Client: The target is a protein adenylyltransferase, or possibly one domain of it: MPFGIDASKNKLEDFCRRWKIREMSLFGSALRDDFTPESDIDILVSFFEDARWSLFDWVDMIEELKEITGREVDLVEQESLRNPFRRRTILANREIIYAATRS
The starting binder is a nanobody: QVQLQESGGGLVQAGGSLRLSCAASGYGLIVYDAGWYRQAPGKEREFVAAIDPDGSTEYADSVKGRFTISRDNAKNTVYLQMNSLKPEDTAVYYCAAIIFVDFSRLYWGQGTQVTVSS

Here is the predicted structure of the unmutated complex.
Amino acid sequence: MPFGIDASKNKLEDFCRRWKIREMSLFGSALRDDFTPESDIDILVSFFEDARWSLFDWVDMIEELKEITGREVDLVEQESLRNPFRRRTILANREIIYAATRS
Amino acid sequence: QVQLQESGGGLVQAGGSLRLSCAASGYGLIVYDAGWYRQAPGKEREFVAAIDPDGSTEYADSVKGRFTISRDNAKNTVYLQMNSLKPEDTAVYYCAAIIFVDFSRLYWGQGTQVTVSS
């Protein structure tokens, strides 16, 4: 874990199960050497196909992630990455922090 | 830079009405759900209303029948019509929306004060 929070591992796993997350990754400034306390944590998620989330579910996810990580969070859905150059860069430079074992 | 900007807040007497607007600036599009939250002094931020891309709406129980959320996709704007206002509605109202630029992410406005006097 880039931010070294061992006690948060169980909270993160529970979060991902409850929100039907297939994969969660860190990307962007969270993985750079110049990461600062003011930097948002960029989190990339993909969901299982049966997930349907409203605006307030999205807000609840972000607020929970702020509590777990202790930082401001930018949450990005992997399926919304439409620019192929940005998609390739993000996927090539991400750190997977959760992947579901569900097949 | 894409930002959400609220307008329409102010001071109003109980029983009155206000209409809040929230517009995305720049080239970002409100492509998914959008909505309103509010926060009174000393309280947690609470959900008020949301609207999805198809026009389906959801409201907090405390505002049902009094508040109406709507969107105008051509103007990239979300509205909150607030009727029959009560002193308990006094809060800072925040617009929230999922906006597409390169990828979709959640944006918040800076908030607009609504004060309802008795």
How does it sit?

Consultant: All structures and binding effects here are computed predictions, not laboratory measurements. Numbering runs sequentially along each chain, without an antibody scheme.

The binder's framework residues Tyr37, Phe47 and Trp108, with Ala96, Ile98 and Leu106 of CDR3, cover a hydrophobic helical face of the target: Leu55, Phe56, Trp58, Val59 and Ile62. The rest of CDR3 follows a target strand and loop, with binder Asp102 and Arg105 forming salt bridges to target Arg86 and Asp74. This design is our first template.

Client: What does the mutation S104Y do in CDR3?

Consultant: It is predicted to be harmless. Tyrosine keeps serine's backbone hydrogen bond to target Ser80 and adds packing there, to no evident benefit. The template stays.

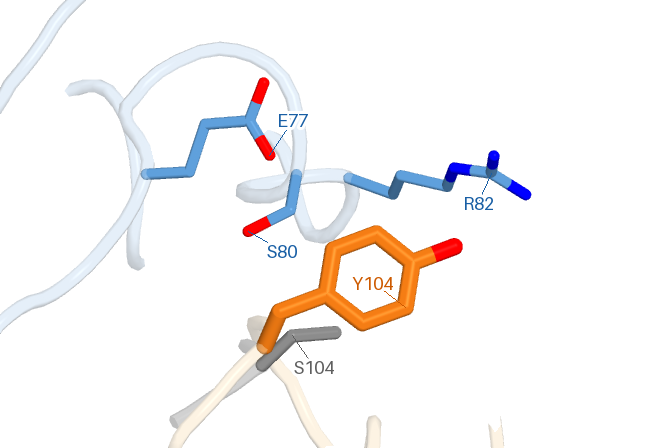
S104Y near target Glu77, Ser80 and Arg82, with the old side chain gray, the new one orange and the target blue. In every panel, a dashed line is a polar contact in that particular model; only those that persist from model to model count as bonds in the text.

Client: And I98L with F103G, both in CDR3?

Consultant: Computed binding goes up, and this becomes the template. Leu98 keeps contact with target Trp58 but loses Leu55. Gly103 gives up phenylalanine's packing on target Val76, Ser80 and Leu81 for a backbone-to-backbone hydrogen bond with Ser80. Removing the ring may let the chains approach, though this step cannot separate the mutations.

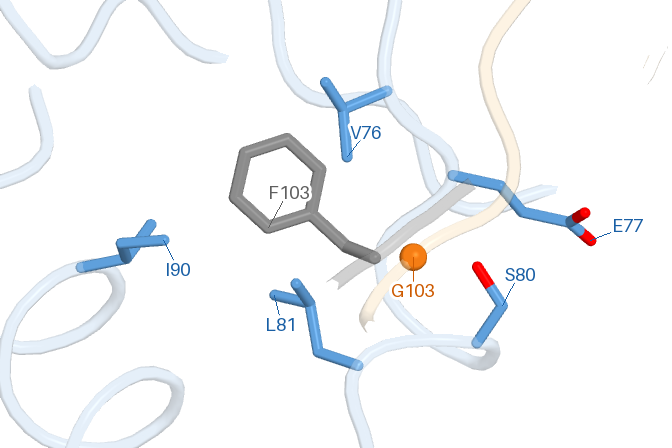
F103G near target Val76, Glu77, Ser80, Leu81 and Ile90.

Client: What about A97W and D102L in the same loop?

Consultant: They are expected to hurt badly, leaving no reliable pose, and are dropped. Ala97 only grazes target Leu55, whereas Asp102 pairs with target Arg86 and hydrogen-bonds to the backbone of Arg82 and Asn83. Leucine's side chain can do neither, but tryptophan's bulk could also be responsible.

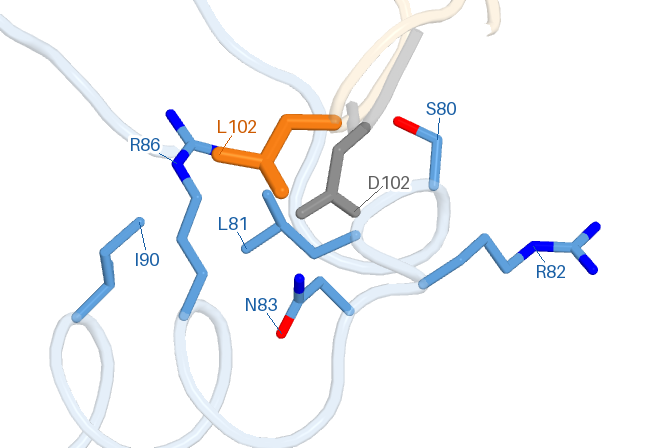
D102L, laid onto the template's pose, near target Ser80, Leu81, Arg82, Asn83, Arg86 and Ile90.

Client: How does S104K fare?

Consultant: Computed binding holds level, so serine stays. Lysine retains the bond to target Ser80, touches Trp58 and forms a salt bridge with Glu77. Immobilizing a flexible, well-hydrated side chain may cancel the gain.

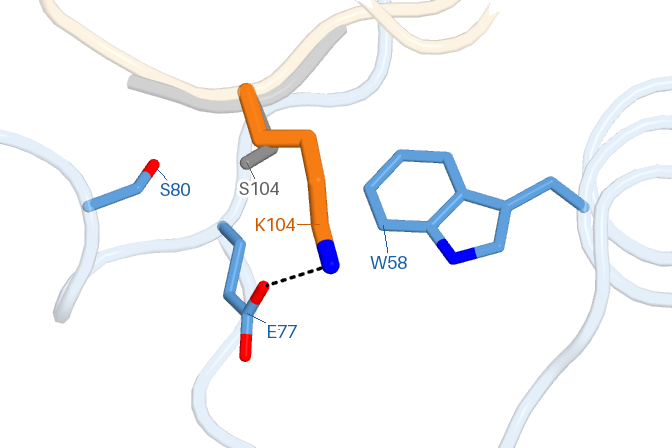
S104K near target Trp58, Glu77 and Ser80.

Client: Take A34I in CDR1 with R105P in CDR3.

Consultant: The pair is predicted to be very harmful and is discarded. No dependable pose emerges. Ala34 hardly reaches target Leu55, while Arg105 pairs with target Asp74 and rests on Val76. Proline removes that charge and constrains the backbone; isoleucine might crowd its surroundings.

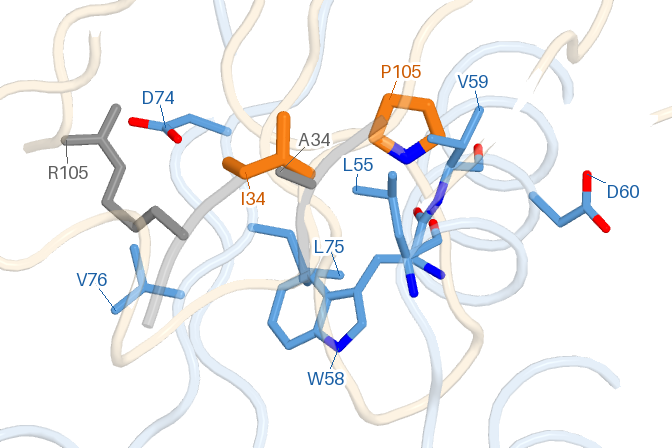
R105P and A34I, laid onto the template's pose, near target Leu55, Trp58, Val59, Asp74 and Val76.

Client: And A96M, at the base of CDR3?

Consultant: Computed binding goes down sharply, so alanine remains. It sits against target Leu55, and with methionine the model cannot place the binder convincingly. There is probably too little room for a long side chain.

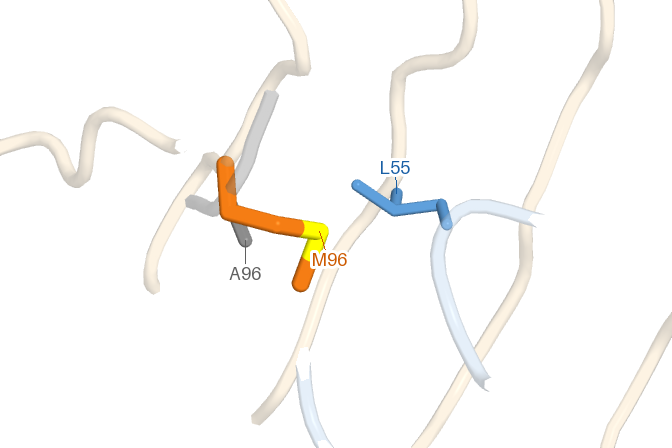
A96M near target Leu55.

Client: What happens with Y32N in CDR1 and R105K?

Consultant: They are predicted to be harmless, and the template is unchanged. Neither residue at binder position 32 touches the target consistently. Lys105 loses contact with target Val76 but preserves the Asp74 salt bridge, suggesting that either positive side chain serves.

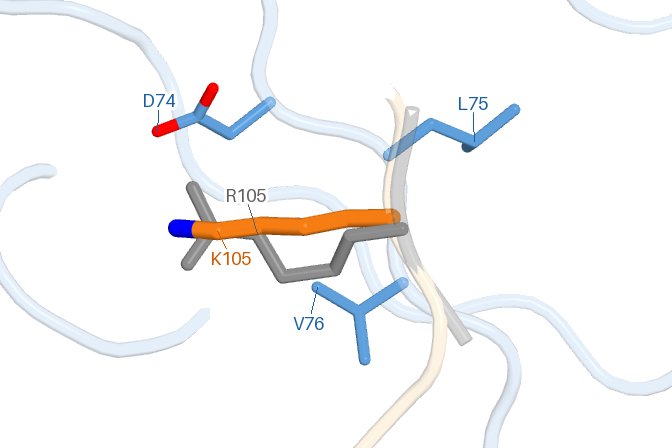
R105K near target Asp74, Leu75 and Val76.

Client: How about E58K in CDR2 with F100L in CDR3?

Consultant: These are expected to enhance affinity, and both enter the template. The binder's Lys58 brushes target Phe56, where glutamate had no steady contact. Leu100 lies against target Ser80 and Arg82, as phenylalanine did. The contacts explain little, and neither mutation can take the credit alone.

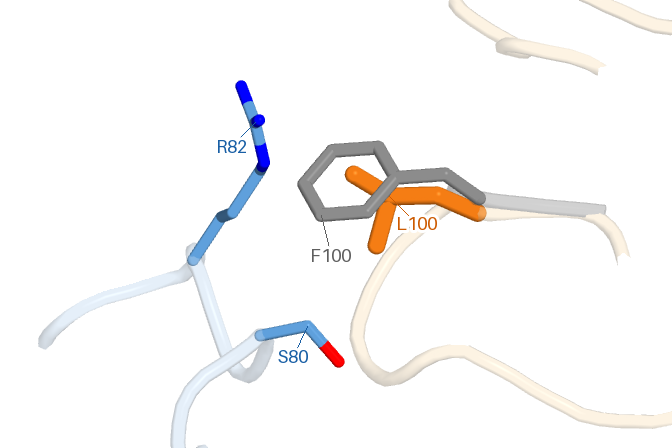
F100L near target Ser80 and Arg82.

Client: What does S104T do?

Consultant: It is predicted to be helpful and joins the template. Threonine keeps serine's hydrogen bonds to target Glu77 and Ser80, adds a side-chain bond to Glu77 and packs against Trp58, although binder Asp102 loses some packing on target Arg86. A short hydroxyl side chain with an extra methyl seems to fit better than tyrosine or lysine.

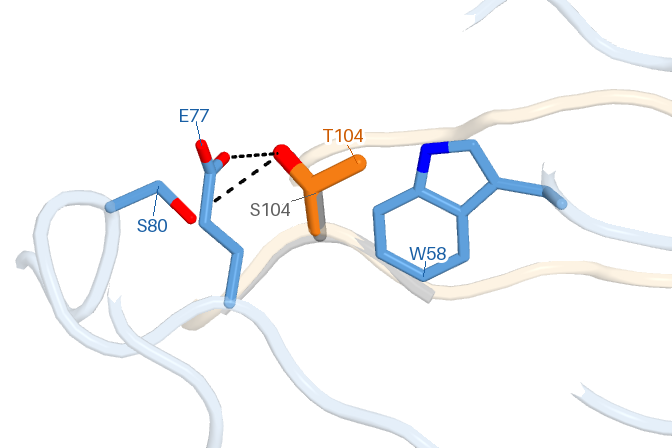
S104T near target Trp58, Glu77 and Ser80.

Client: And reverting with L98I?

Consultant: Computed binding barely moves, so leucine stays. In this template, both isomers lie against target Leu55 and Trp58. That points to F103G as the likelier source of the earlier paired gain.

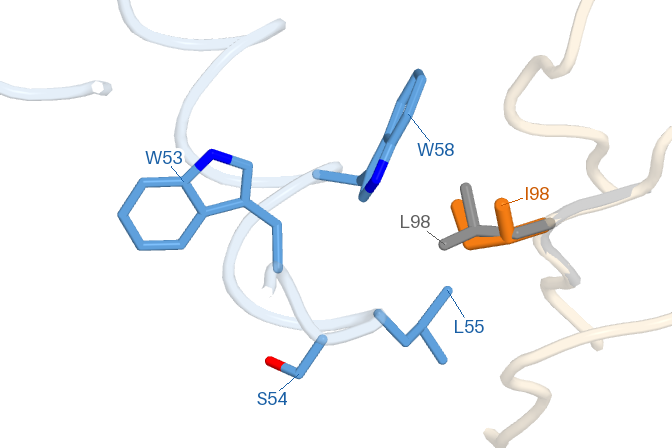
L98I near target Trp53, Ser54, Leu55 and Trp58.

Client: What about A97Q with D102M?

Consultant: They are expected to reduce affinity greatly and are not kept. Gln97 skims target Leu55 as alanine did, but binder Leu98 loses that contact. Met102 touches target Asn83 and Arg86 without aspartate's hydrogen bonds or salt bridge. Losing those is a plausible cause, though position 97 changes too.

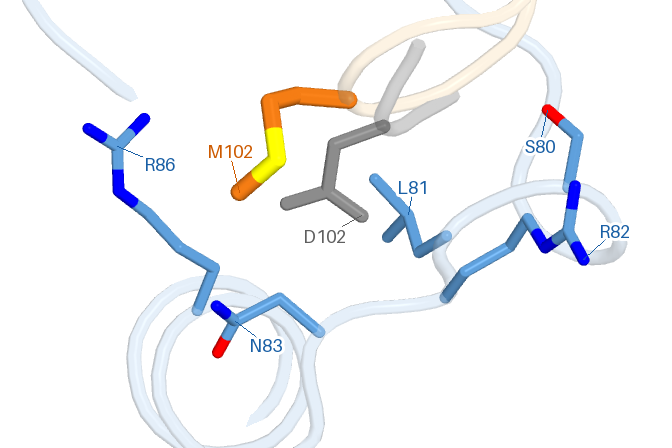
D102M near target Ser80, Leu81, Arg82, Asn83 and Arg86.

Client: And G103P with T104A?

Consultant: Computed binding goes down steeply, so the template stands. Proline packs against target Val76 and Leu81, but it has no backbone NH, and glycine's bond to Ser80 disappears. Ala104 retains only a backbone bond to Ser80, while binder Leu100 loses target Ser80 and Arg82. Either mutation could be dislodging the loop.

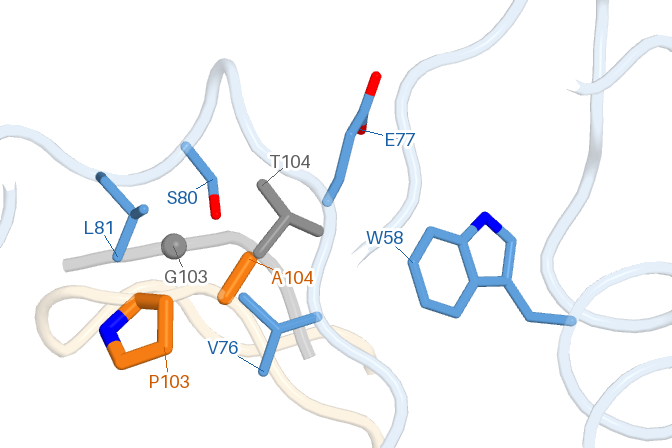
T104A and G103P near target Trp58, Val76, Glu77, Ser80 and Leu81.

Client: How does G103T do by itself?

Consultant: It is expected to hurt greatly, and glycine stays. Threonine touches target Val76 and Leu81 and hydrogen-bonds to Ser80, but the backbone-to-backbone link is gone. Next door, Asp102 loses packing on target Leu81 and Asn83 and trades its side-chain bond to Arg82 for a backbone one. Even modest bulk appears to shift the loop.

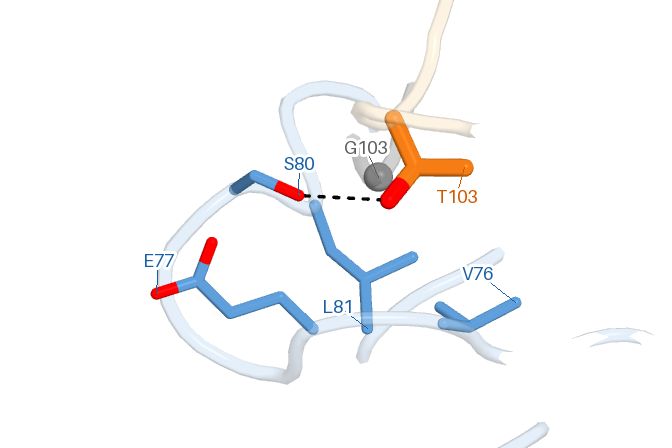
G103T near target Val76, Glu77, Ser80 and Leu81.

Client: And restoring phenylalanine with G103F?

Consultant: That is predicted to be very harmful and is set aside. The ring regains target Val76 and Leu81, but the Ser80 backbone bond vanishes, and binder Leu100 and Asp102 lose contacts. This isolates glycine's value, which probably lies in allowing close backbone approach.

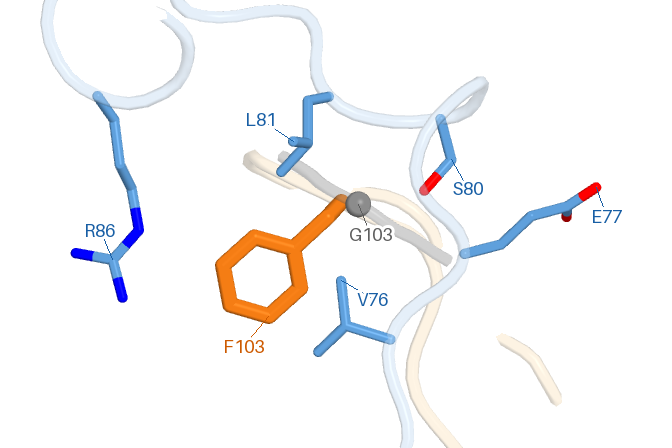
G103F near target Val76, Glu77, Ser80, Leu81 and Arg86.

Client: What do G28E and D33F do in CDR1?

Consultant: Computed binding goes down, so neither is adopted. Glu28 loses glycine's backbone bond to target Arg82. Phe33 still touches target Ser54 and Leu55 but cannot make aspartate's hydrogen bond to the Leu55 backbone. Either loss could matter.

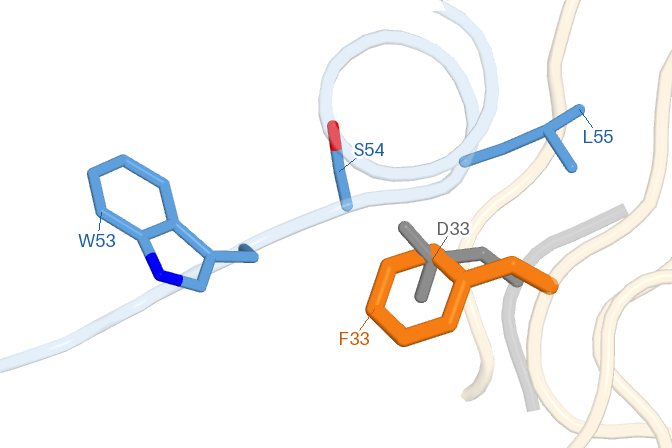
D33F near target Trp53, Ser54 and Leu55.

Client: And G28D with L100Y?

Consultant: They are expected to reduce affinity sharply, leaving the template as it is. Asp28 keeps the backbone bond to target Arg82 and adds a salt bridge. Tyr100 contacts target Ser80 and Arg82 as leucine did, while binder Asp102 loses target Leu81. These changes do not readily explain so large a drop.

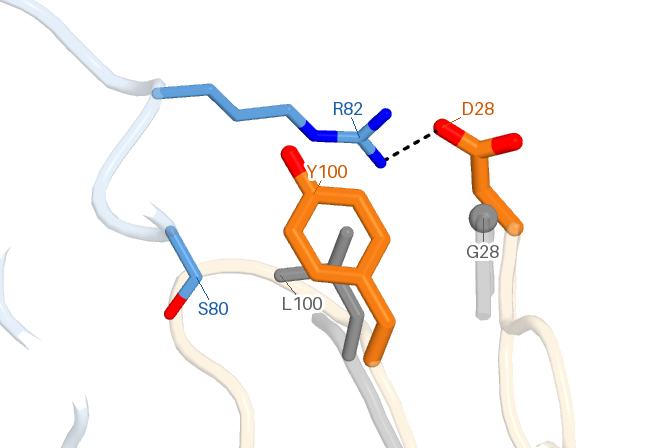
L100Y and G28D near target Ser80 and Arg82.

Client: What about R105K alone?

Consultant: It is predicted to be harmless, and arginine stays. Lysine keeps both the salt bridge to target Asp74 and the Val76 contact. Binder Thr104 loses its packing on target Trp58 at no apparent cost.

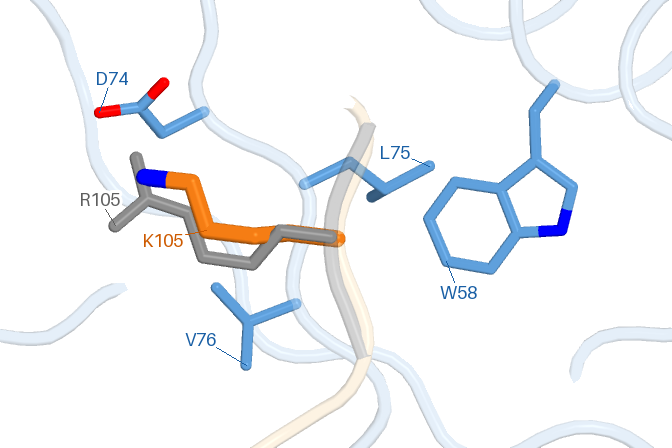
R105K near target Trp58, Asp74, Leu75 and Val76.

Client: And L98F?

Consultant: Computed binding goes down heavily, so leucine remains. Phenylalanine still meets target Leu55 and Trp58, while Thr104 again loses Trp58. Since R105K tolerates that loss, I suspect the ring fits poorly in a space suited to leucine or isoleucine.

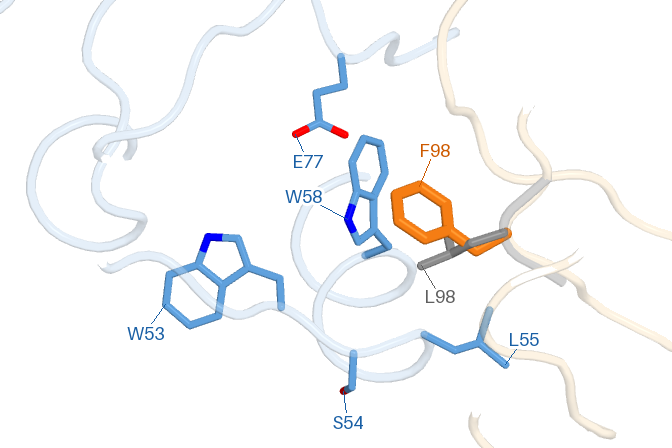
L98F near target Trp53, Ser54, Leu55, Trp58 and Glu77.

Client: Which design comes out best?

Consultant: The template carrying E58K, I98L, F100L, F103G and S104T. Its modelled interface is confident, and it is predicted to bind far better than the start: QVQLQESGGGLVQAGGSLRLSCAASGYGLIVYDAGWYRQAPGKEREFVAAIDPDGSTKYADSVKGRFTISRDNAKNTVYLQMNSLKPEDTAVYYCAALILVDGTRLYWGQGTQVTVSS

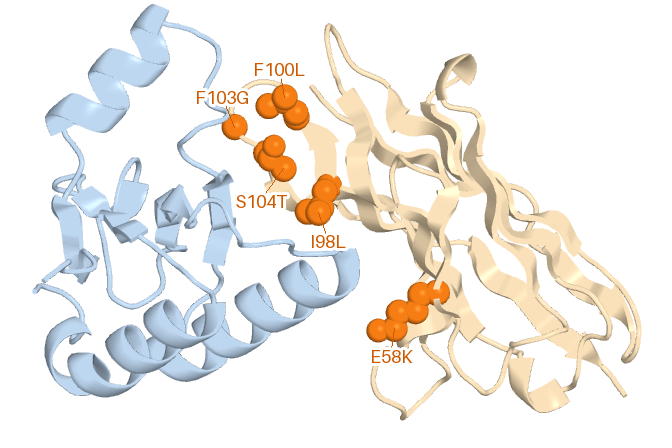
The final complex, with the target pale blue, the binder pale orange and side chains differing from the start as orange spheres.

Client: So what does this target want from a binder?

Consultant: The predictions favor hydrophobic cover for its helical face, from binder Tyr37, Phe47, Leu106 and Trp108, with small Ala96 and leucine or isoleucine at 98. Along the target's strand and loop, they favor Gly103 for backbone pairing, Thr104 for hydrogen bonds to Glu77 and Ser80, and a positive residue at 105 facing Asp74. Binder Asp102, holding target Arg82, Asn83 and Arg86, looks worth keeping, as do Gly28, Asp33, Lys58 and Leu100, though that evidence comes from paired mutations.

They disfavor extra bulk at binder positions 96 and 98, any tested replacement for Gly103 and, less certainly, hydrophobic residues at 102 or proline at 105. Added packing or another salt bridge does not by itself raise computed binding.